Editing a minibinder against a BsuBI/PstI restriction endonuclease domain

The target, from a bacterial BsuBI/PstI restriction endonuclease domain-containing protein: MVLIPVELPSRKTIRISPGGQNPLIKQIVEDFCSRFVPGGLIVYIGDAENKFLHLEDEYLKRLGVVIPPPAKMPDVIVHHVNKNWLVLVEAVTSAGPVDAKRRKELKELFSGCTAGLVFVTAFAGREAMRSFLPQISWETEVWIAEDPDHLIHFNGERFLGPYPDVMPLPIQGQQ

The starting design, a 65-residue minibinder: MSIIIHRYGGRHIPLDVSELVRRFEEFLEENKDKLSEEEFKKLKKDYNEFVAEIIEAALDYLDEN

Structure prediction before any mutation:
Amino acid sequence: MVLIPVELPSRKTIRISPGGQNPLIKQIVEDFCSRFVPGGLIVYIGDAENKFLHLEDEYLKRLGVVIPPPAKMPDVIVHHVNKNWLVLVEAVTSAGPVDAKRRKELKELFSGCTAGLVFVTAFAGREAMRSFLPQISWETEVWIAEDPDHLIHFNGERFLGPYPDVMPLPIQGQQ
Amino acid sequence: MSIIIHRYGGRHIPLDVSELVRRFEEFLEENKDKLSEEEFKKLKKDYNEFVAEIIEAALDYLDEN
């Protein structure tokens, strides 16, 4: 079995199997996080064959997050340290997007969290996004690995949640 | 309600779909007695495909500009 490398923001490398949603998970960690969660700490990476590939358990506890088993974890969790946002990413290759039910489940699961919650659905390509569009919840974000430079905000209420108008834009200007 | 597309290192494009959503929902409500379940499903499917096309056009624009 040929494992694929995933470089974490810390410059550490983990190796994951090439199947399932793992290629998309690699793109989330390397391409999404570097663009939209600069300086972020990868707190959790899930795996279909194992419970997880990476877990910062004490870090989650310090953020007020206690996950009772058998909770369904999002595929990747990254903490935007500077903004104090906990970014929860679902990779859509085997599970559905962050729909209204899933958003509520995640909000309840992370209800003790002291960081603001951001919900992201990641698709490999535009075709997948198109087919799941009706299920995507308002007040969530969408990222397409095929178009990695763009983040699509589904803002149901402009002034609710951590993201209504304050996406971290890297370097482009002072705010 | 709006969809906003932010380009990394660049600009954002607001897609204000709130009026479109409101008008479509109003149309469905006003015509619910005149439409079959199959017609409702097709209209919703066509509407969602149209919204996806608008999003993809905005992505293409940002990639080119």
């Amino acid at each position: 079995m040929v494992l694929i490398p995933v470089e974490l923001p810390s410059r550490k490398t983990i190796r994951i199997s090439p199947g399932g949603q793992n290629p998309l998970i690699k793109q989330i960690v390397e391409d999404f996080c570097s663009r939209f969660v600069p300086g972020g700490l990868i707190v959790y990476i899930g795996d279909a064959e194992n419970k997880f590939l990476h877990l910062e358990d004490e870090y989650l506890k310090r953020l007020g997050v206690v996950i009772p088993p058998p909770a369904k974890m999002p595929d990747v969790i990254v903490h935007h340290v500077n903004k104090n946002w906990l970014v929860l990413v679902e990779a859509v290759t085997s599970a559905g997007p962050v729909d209204a039910k899933r958003r509520k489940e995640l909000k309840e699961l992370f209800s003790g969290c002291t960081a603001g919650l951001v919900f992201v659905t990641a698709f490999a390509g535009r075709e997948a996004m198109r087919s799941f569009l009706p299920q995507i919840s308002w007040e969530t974000e969408v990222w397409i690995a095929e178009d990695p430079d763009h983040l699509i905000h589904f803002n149901g209420e402009r002034f609710l949640g951590p993201y209504p108008d304050v996406m971290p834009l890297p370097i482009q200007g002072q705010q | 309600m709006s969809i906003i597309i932010h380009r990394y290192g660049g600009r954002h494009i607001p897609l204000d779909v709130s009026e479109l959503v409101r008008r479509f929902e109003e149309f469905l409500e006003e015509n619910k007695d005149k439409l079959s379940e199959e017609e409702f499903k097709k209209l919703k499917k066509d509407y969602n495909e149209f919204v996806a096309e608008i999003i993809e056009a905005a992505l293409d624009y940002l990639d080119e500009n």

The site has two parts. The binder's first strand pairs with the target's strand around Leu151 and His153, with nearby side chains meeting the target's Trp138, Ile152 and Phe154. The binder's second helix lies across the target's Arg126, Arg130, Leu133, Pro134 and His150.

Every structure and binding outcome here is computed, not measured. Each round edits the working design, the best binder so far, and its edits are carried forward only if the variant comes out ahead.

1. What happens on changing glutamate 25 to alanine and leucine 59 to isoleucine? The variant is a better predicted binder and becomes the working design. Position 25, in the first helix, has no steady target contact either way. In the second helix, Leu59 rests against the target's Arg126, His150 and Ile152, whereas Ile59 meets Asp147 and His150. Elsewhere, the binder's Ile4 gains the target's Phe159 and Ile55 gains Ile152, while Asp63 loses its salt bridge to Arg126. Improved nonpolar packing may explain the gain, though neither edit is tested alone.

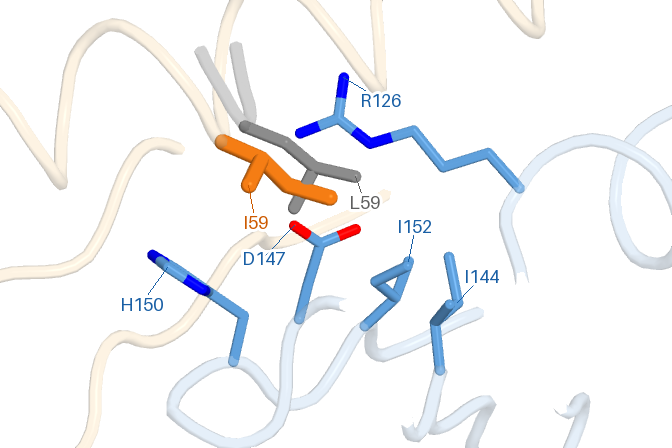
Leucine 59 to isoleucine, with the old side chain in gray, the new one in orange, and target residues including Arg126, Asp147, His150 and Ile152 in blue. Only one of the repeated predictions is pictured each time, with dashes for its possible hydrogen bonds; the text counts only contacts that most of the models share.

2. How does glutamate 56 to alanine fare in the second helix? It comes out behind in the prediction. The binder's Glu56 lies against the target's Arg126 and forms a salt bridge with Arg130. Alanine still touches Arg126 but loses Arg130, which suggests that a methyl group is too short to engage both arginines.

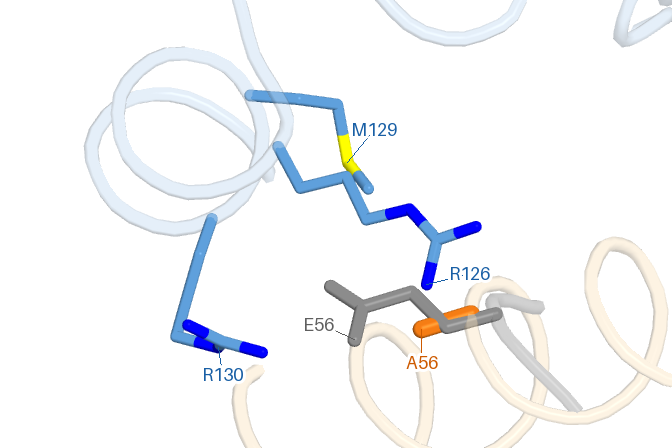
Glutamate 56 to alanine, near the target's Arg126, Met129 and Arg130.

3. What does isoleucine 5 to glutamine do in the first strand? It gives a far poorer predicted binder. The binder's Ile5 sits against the target's Ile152, but glutamine finds no steady partner and the pose shifts. The binder's Met1 and Ile3 leave the target's Trp138, Ile3 also leaves Phe154, and Val21 meets Trp138 instead. A polar amide seems ill suited to this nonpolar spot.

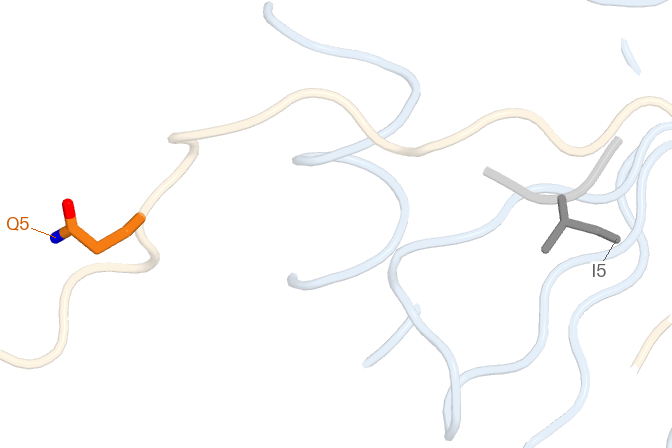
Isoleucine 5 to glutamine, with the old binder laid onto the new pose and no target residue close enough to draw.

4. What follows from isoleucine 3 to valine together with glutamate 56 to aspartate? The pair falls far behind in the prediction. No reliable bound arrangement emerges, so the new contacts cannot be read. In the working design, Ile3 nestles against the target's Trp138 and Phe154, and Glu56 pairs with Arg130. Each edit removes one carbon, so lost reach at either position is a plausible cause.

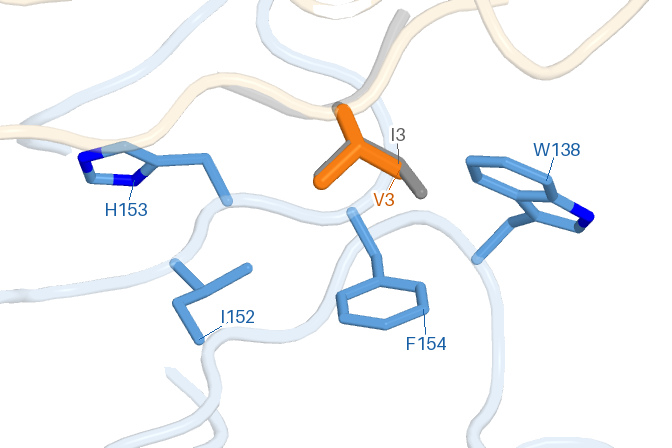
Isoleucine 3 to valine, by the target's Trp138, Ile152 and Phe154.

5. How does the second helix take asparagine 48 to isoleucine and aspartate 63 to glutamine? The result is a poorer predicted binder. Ile48 keeps the contact with the target's Pro134 and adds Leu133. Gln63 replaces a like-charge approach to the target's Asp147 with a hydrogen bond, but now touches His150 without bonding to it. Meanwhile, the binder's Arg7 loses a salt bridge to the target's Asp149. These losses may outweigh changes that look attractive locally.

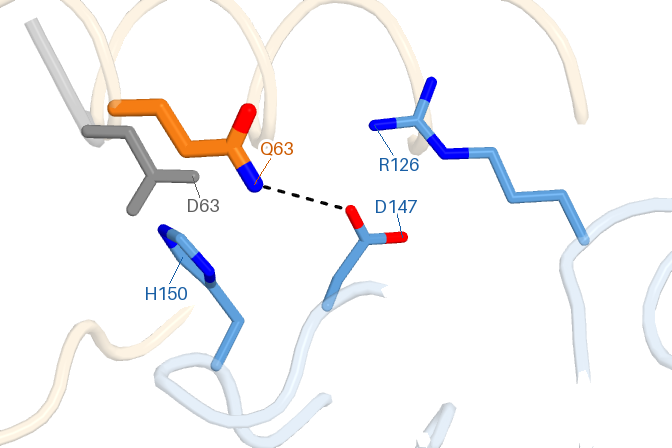
Aspartate 63 to glutamine, beside the target's Arg126, Asp147 and His150.

6. What about isoleucine 55 to leucine with leucine 62 to glutamine, in the same helix? This variant comes out behind in the prediction. Leu55 gives up the target's Ile152 and only grazes Leu133 and Phe154. Gln62 stays against the target's His150 and adds a hydrogen bond to it. The binder's His6 gains packing against the target's His153, but Arg7 again loses its salt bridge. Isoleucine's shape may fit position 55 better, although the two edits cannot be separated.

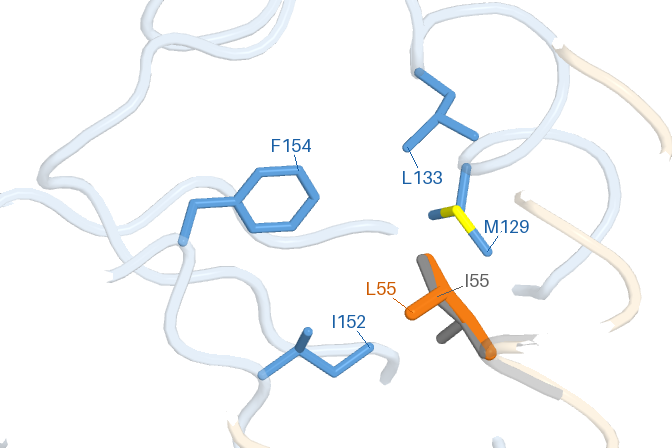
Isoleucine 55 to leucine, among the target's Met129, Leu133, Ile152 and Phe154.

7. What comes of glutamate 56 to phenylalanine? The edit yields a better predicted binder, which becomes the working design. The salt bridge to the target's Arg130 disappears, but the ring lies against Arg126, Met129 and Arg130 together. The binder's His6 also gains a hydrogen bond to the target's His153, and Glu49 gains contact with Arg130. Arginine has a nonpolar stem and a flat charged tip, both good partners for an aromatic ring. Together with round 2, this suggests that covering the patch matters more than matching its charge.

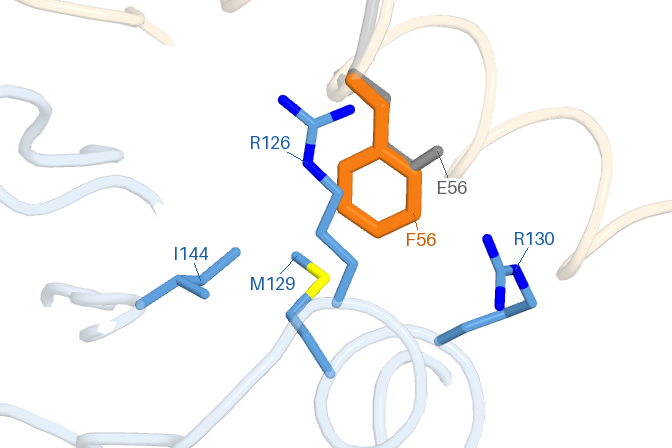
Glutamate 56 to phenylalanine, with the target's Arg126, Met129, Arg130 and Ile144.

8. How does the first strand respond to isoleucine 4 to serine and histidine 6 to valine? The variant is a poorer predicted binder. Both positions keep their backbone hydrogen bonds, to the target's His153 and Leu151 respectively. However, Ser4 no longer packs against His153, and Val6 touches that ring without histidine's hydrogen bond. Backbone pairing apparently provides only part of what this strand contributes.

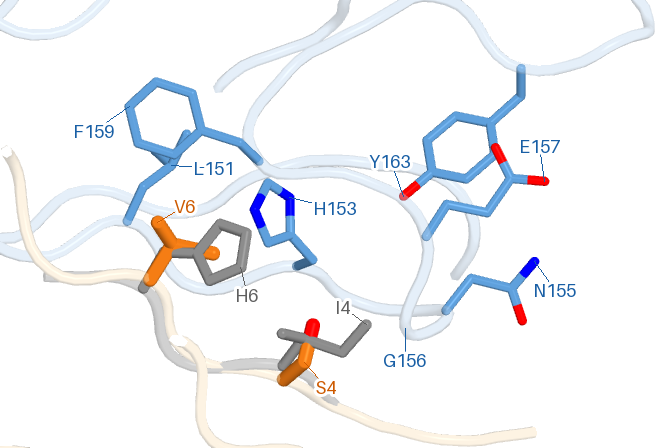
Isoleucine 4 to serine and histidine 6 to valine, near the target's Leu151, His153 and Phe159.

9. What is the effect of glutamate 49 to tyrosine plus phenylalanine 56 to valine? The prediction puts this variant far behind. In the second helix, Tyr49 touches the target's Arg130, as glutamate does. Val56 keeps only Arg126, losing Met129 and Arg130, although the binder's Ala52 picks up Met129. The loss fits a need for reach at position 56, but the tyrosine may also contribute.

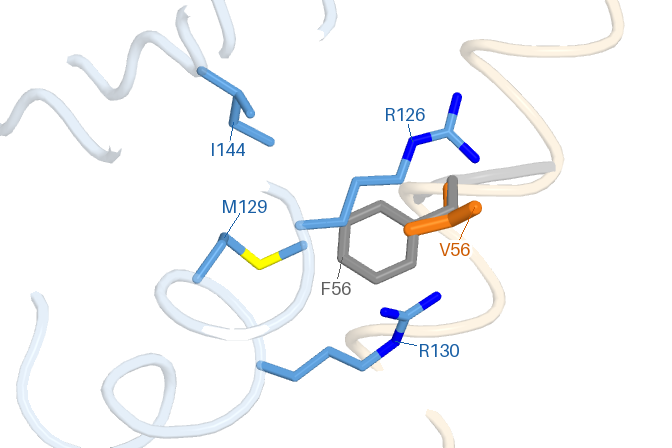
Phenylalanine 56 to valine, facing the target's Arg126, Met129 and Arg130.

10. Where do isoleucine 5 to glutamate and aspartate 63 to valine leave the design? They make it a much poorer predicted binder. The model finds no dependable placement on the target. The edits put a charge where the binder's Ile5 meets the target's Ile152, and remove the side chain that hydrogen bonds to His150. Round 3 makes position 5 a likely suspect, without clearing Val63.

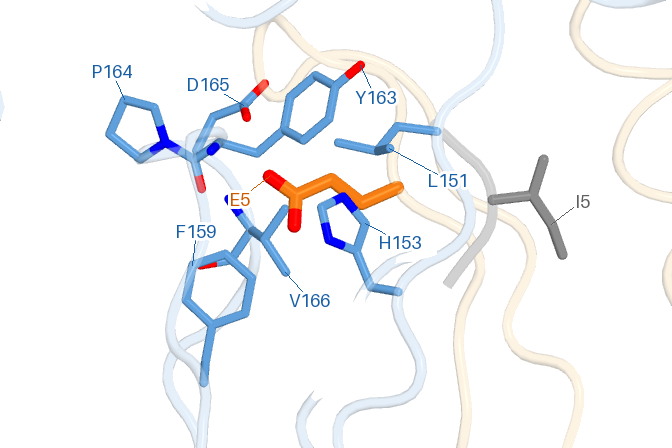
Isoleucine 5 to glutamate, with the variant laid onto the earlier design's pose and target residues including Leu151, His153, Phe159 and Tyr163.

11. What results from glutamate 53 to phenylalanine and isoleucine 55 to phenylalanine, both in the second helix? The variant comes out far behind in the prediction. Phe53 forfeits a salt bridge to the target's Arg130 and finds no lasting contact, and the binder's Glu49 loses Arg130 too. Phe55 trades the target's Ile152 for Met129, Leu133 and Phe154. Touching more nonpolar residues does not appear to make up for the partners lost.

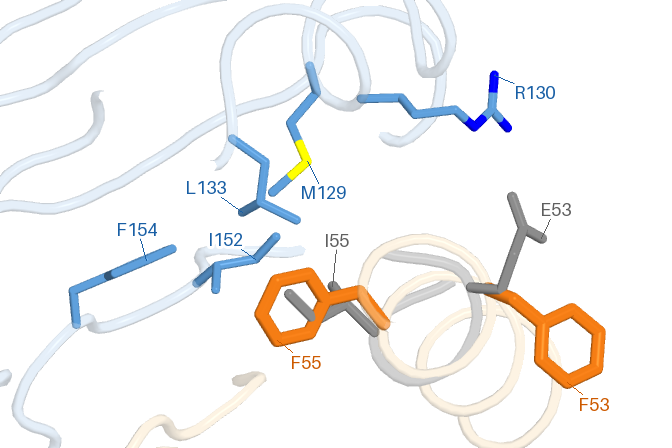
Glutamate 53 to phenylalanine and isoleucine 55 to phenylalanine, with the target's Met129, Arg130, Leu133, Ile152 and Phe154.

12. How do arginine 7 to lysine and leucine 62 to tyrosine fare? Together they give a poorer predicted binder. Both positions still touch the target's His150, and the larger Tyr62 finds no new partner. Lys7, in the first strand, keeps the positive charge but loses the salt bridge to the target's Asp149. Arginine's longer reach and broader tip may be what make that pairing possible.

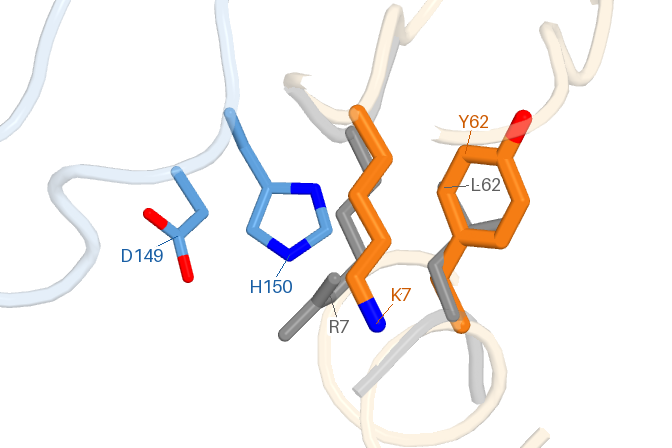
Arginine 7 to lysine and leucine 62 to tyrosine, beside the target's Asp149 and His150.

13. What happens with glutamate 53 to glutamine and aspartate 60 to tyrosine? The prediction leaves the variant far behind. Gln53 merely brushes the target's Arg130 and Tyr60 has no steady contact, so their salt bridges to Arg130 and Arg126 are gone. The binder's Glu49 forms a new one with Arg130, but His6 loses its hydrogen bond to His153 and Asp63 its packing on His150. The target's arginines seem to favor acidic partners on either side of Phe56.

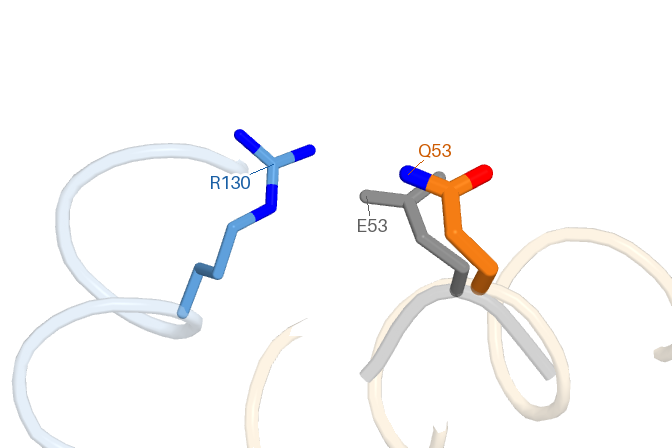
Glutamate 53 to glutamine, next to the target's Arg130.

14. What do isoleucine 3 to leucine and arginine 7 to glutamate do to the first strand? They produce a far poorer predicted binder. Leu3 keeps the target's Trp138 and Phe154, and the binder's His6 gains packing against Leu151. Glu7 still touches the target's His150, but loses the salt bridge to Asp149 and brings a negative charge to an acidic loop. The charge reversal is the more evident explanation, though leucine's different shape could also matter.

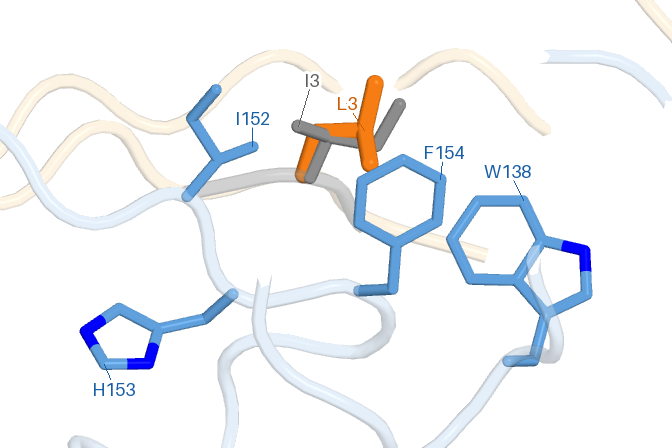
Isoleucine 3 to leucine, near the target's Trp138, Ile152 and Phe154.

15. How does isoleucine 59 to serine turn out? This single edit comes out behind in the prediction. The binder's Ile59 lies against the target's Asp147 and His150, while serine reaches only His150. A small polar side chain probably leaves space unfilled between the helix and the target.

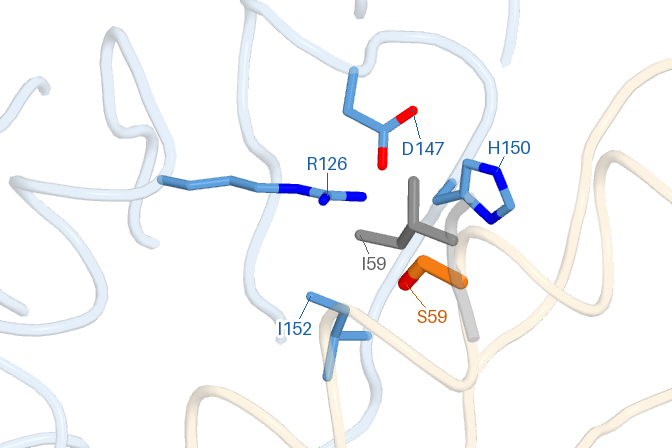
Isoleucine 59 to serine, with the target's Arg126, Asp147, His150 and Ile152.

16. What about serine 2 to asparagine and tyrosine 8 to valine, at either end of the first strand? The variant is a better predicted binder and takes over as the working design. Asn2 keeps the backbone hydrogen bond to the target's Asn155. Val8 keeps the one to Asp149 and still touches Phe36 and Asp149, but loses Arg35. The binder's Ile5 also loses contact with Ile152, and Asp63 its packing on His150. The contacts do not explain this gain.

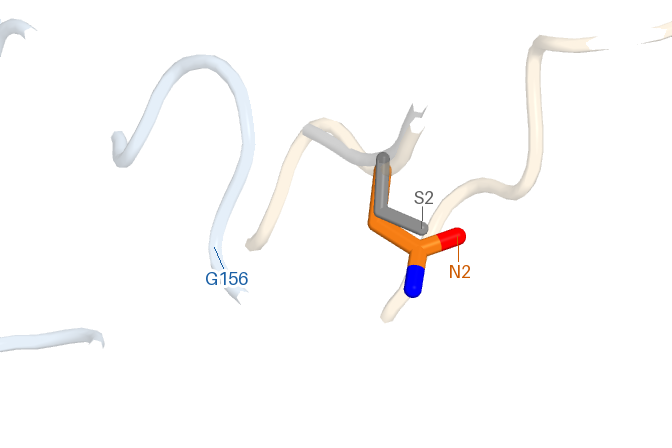
Serine 2 to asparagine, near the target's Gly156.

17. What follows from glutamate 53 to aspartate with phenylalanine 56 to glutamate? In the prediction, this pair comes out behind. Asp53 preserves the salt bridge to the target's Arg130. Glu56 bridges to both Arg126 and Arg130, but gives up the ring's packing on Met129 and Arg130. The binder's Glu49 loses Arg130, while Asp63 no longer lies close to the like-charged Asp149. As in round 7, aromatic coverage seems worth more here than extra salt bridges.

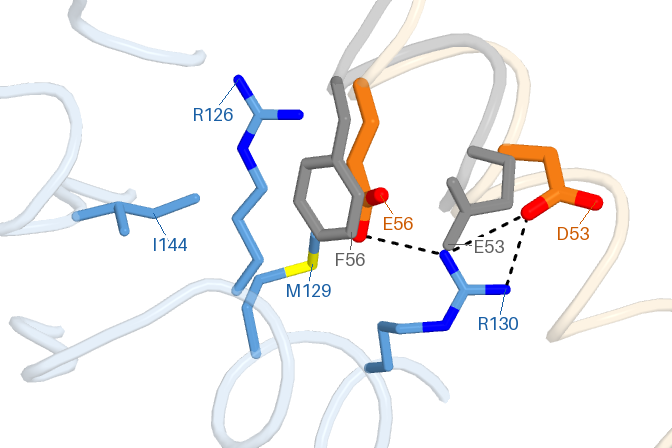
Glutamate 53 to aspartate and phenylalanine 56 to glutamate, by the target's Arg126, Met129 and Arg130.

18. What does serine 18 to glycine do in the first helix? It makes a poorer predicted binder. Neither residue holds a steady contact with the target, so the interface offers no explanation. Glycine's flexibility often weakens helices, and the cost may lie in the binder's own fold.

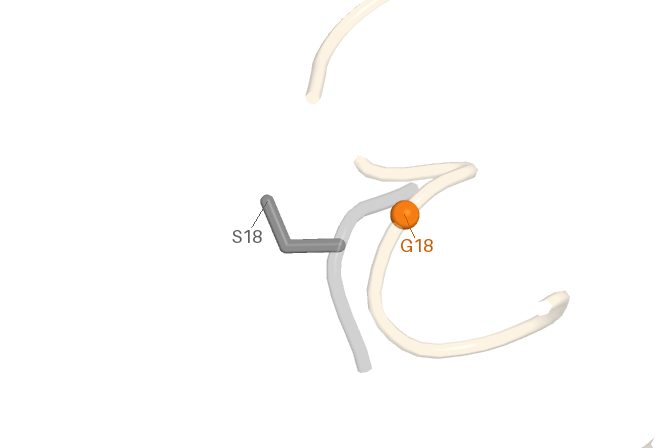
Serine 18 to glycine, with no target residue close enough to draw.

The best design overall is the working design from round 16: MNIIIHRVGGRHIPLDVSELVRRFAEFLEENKDKLSEEEFKKLKKDYNEFVAEIIFAAIDYLDEN

It carries Asn2, Val8, Ala25, Phe56 and Ile59. It is a far better predicted binder than the starting design, and its interface is modelled with confidence.

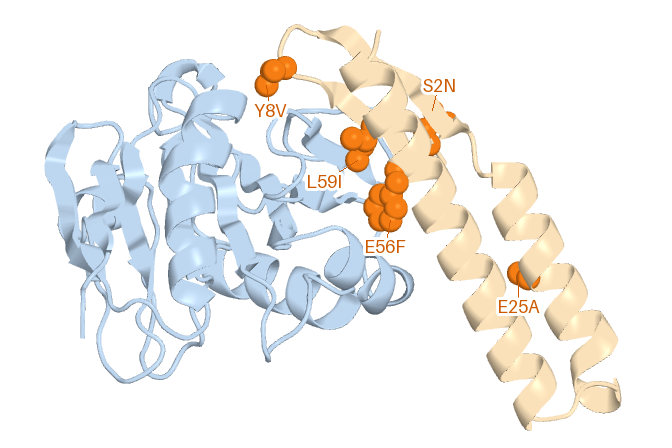
The whole final complex, with the target in pale blue, the binder in pale orange and the side chains that differ from the start as orange spheres.

What does this target want from a binder? The predictions favor a strand paired with the target's backbone through binder positions 2, 4, 6 and 8. Along it, they favor Ile3 against the target's Trp138 and Phe154, Ile4 and His6 against His153, and Arg7 paired with Asp149. Position 5 is best kept nonpolar, even though its direct contact is absent from the final model.

On the second helix, the predictions favor an aromatic ring at position 56 across the target's Arg126, Met129 and Arg130, flanked by acids at 53 and 60. They also favor Ile55 against the target's Ile152, and Ile59, Leu62 and Asp63 around His150. The evidence is firmest for positions 5, 56 and 59, where single edits isolate the effect.

The predictions argue against polar residues at 5, short side chains at 56, serine at 59 and glycine at 18. Less directly, since the edits come in pairs, they also argue against an acid at 7 and against removing the acids that face the target's two arginines.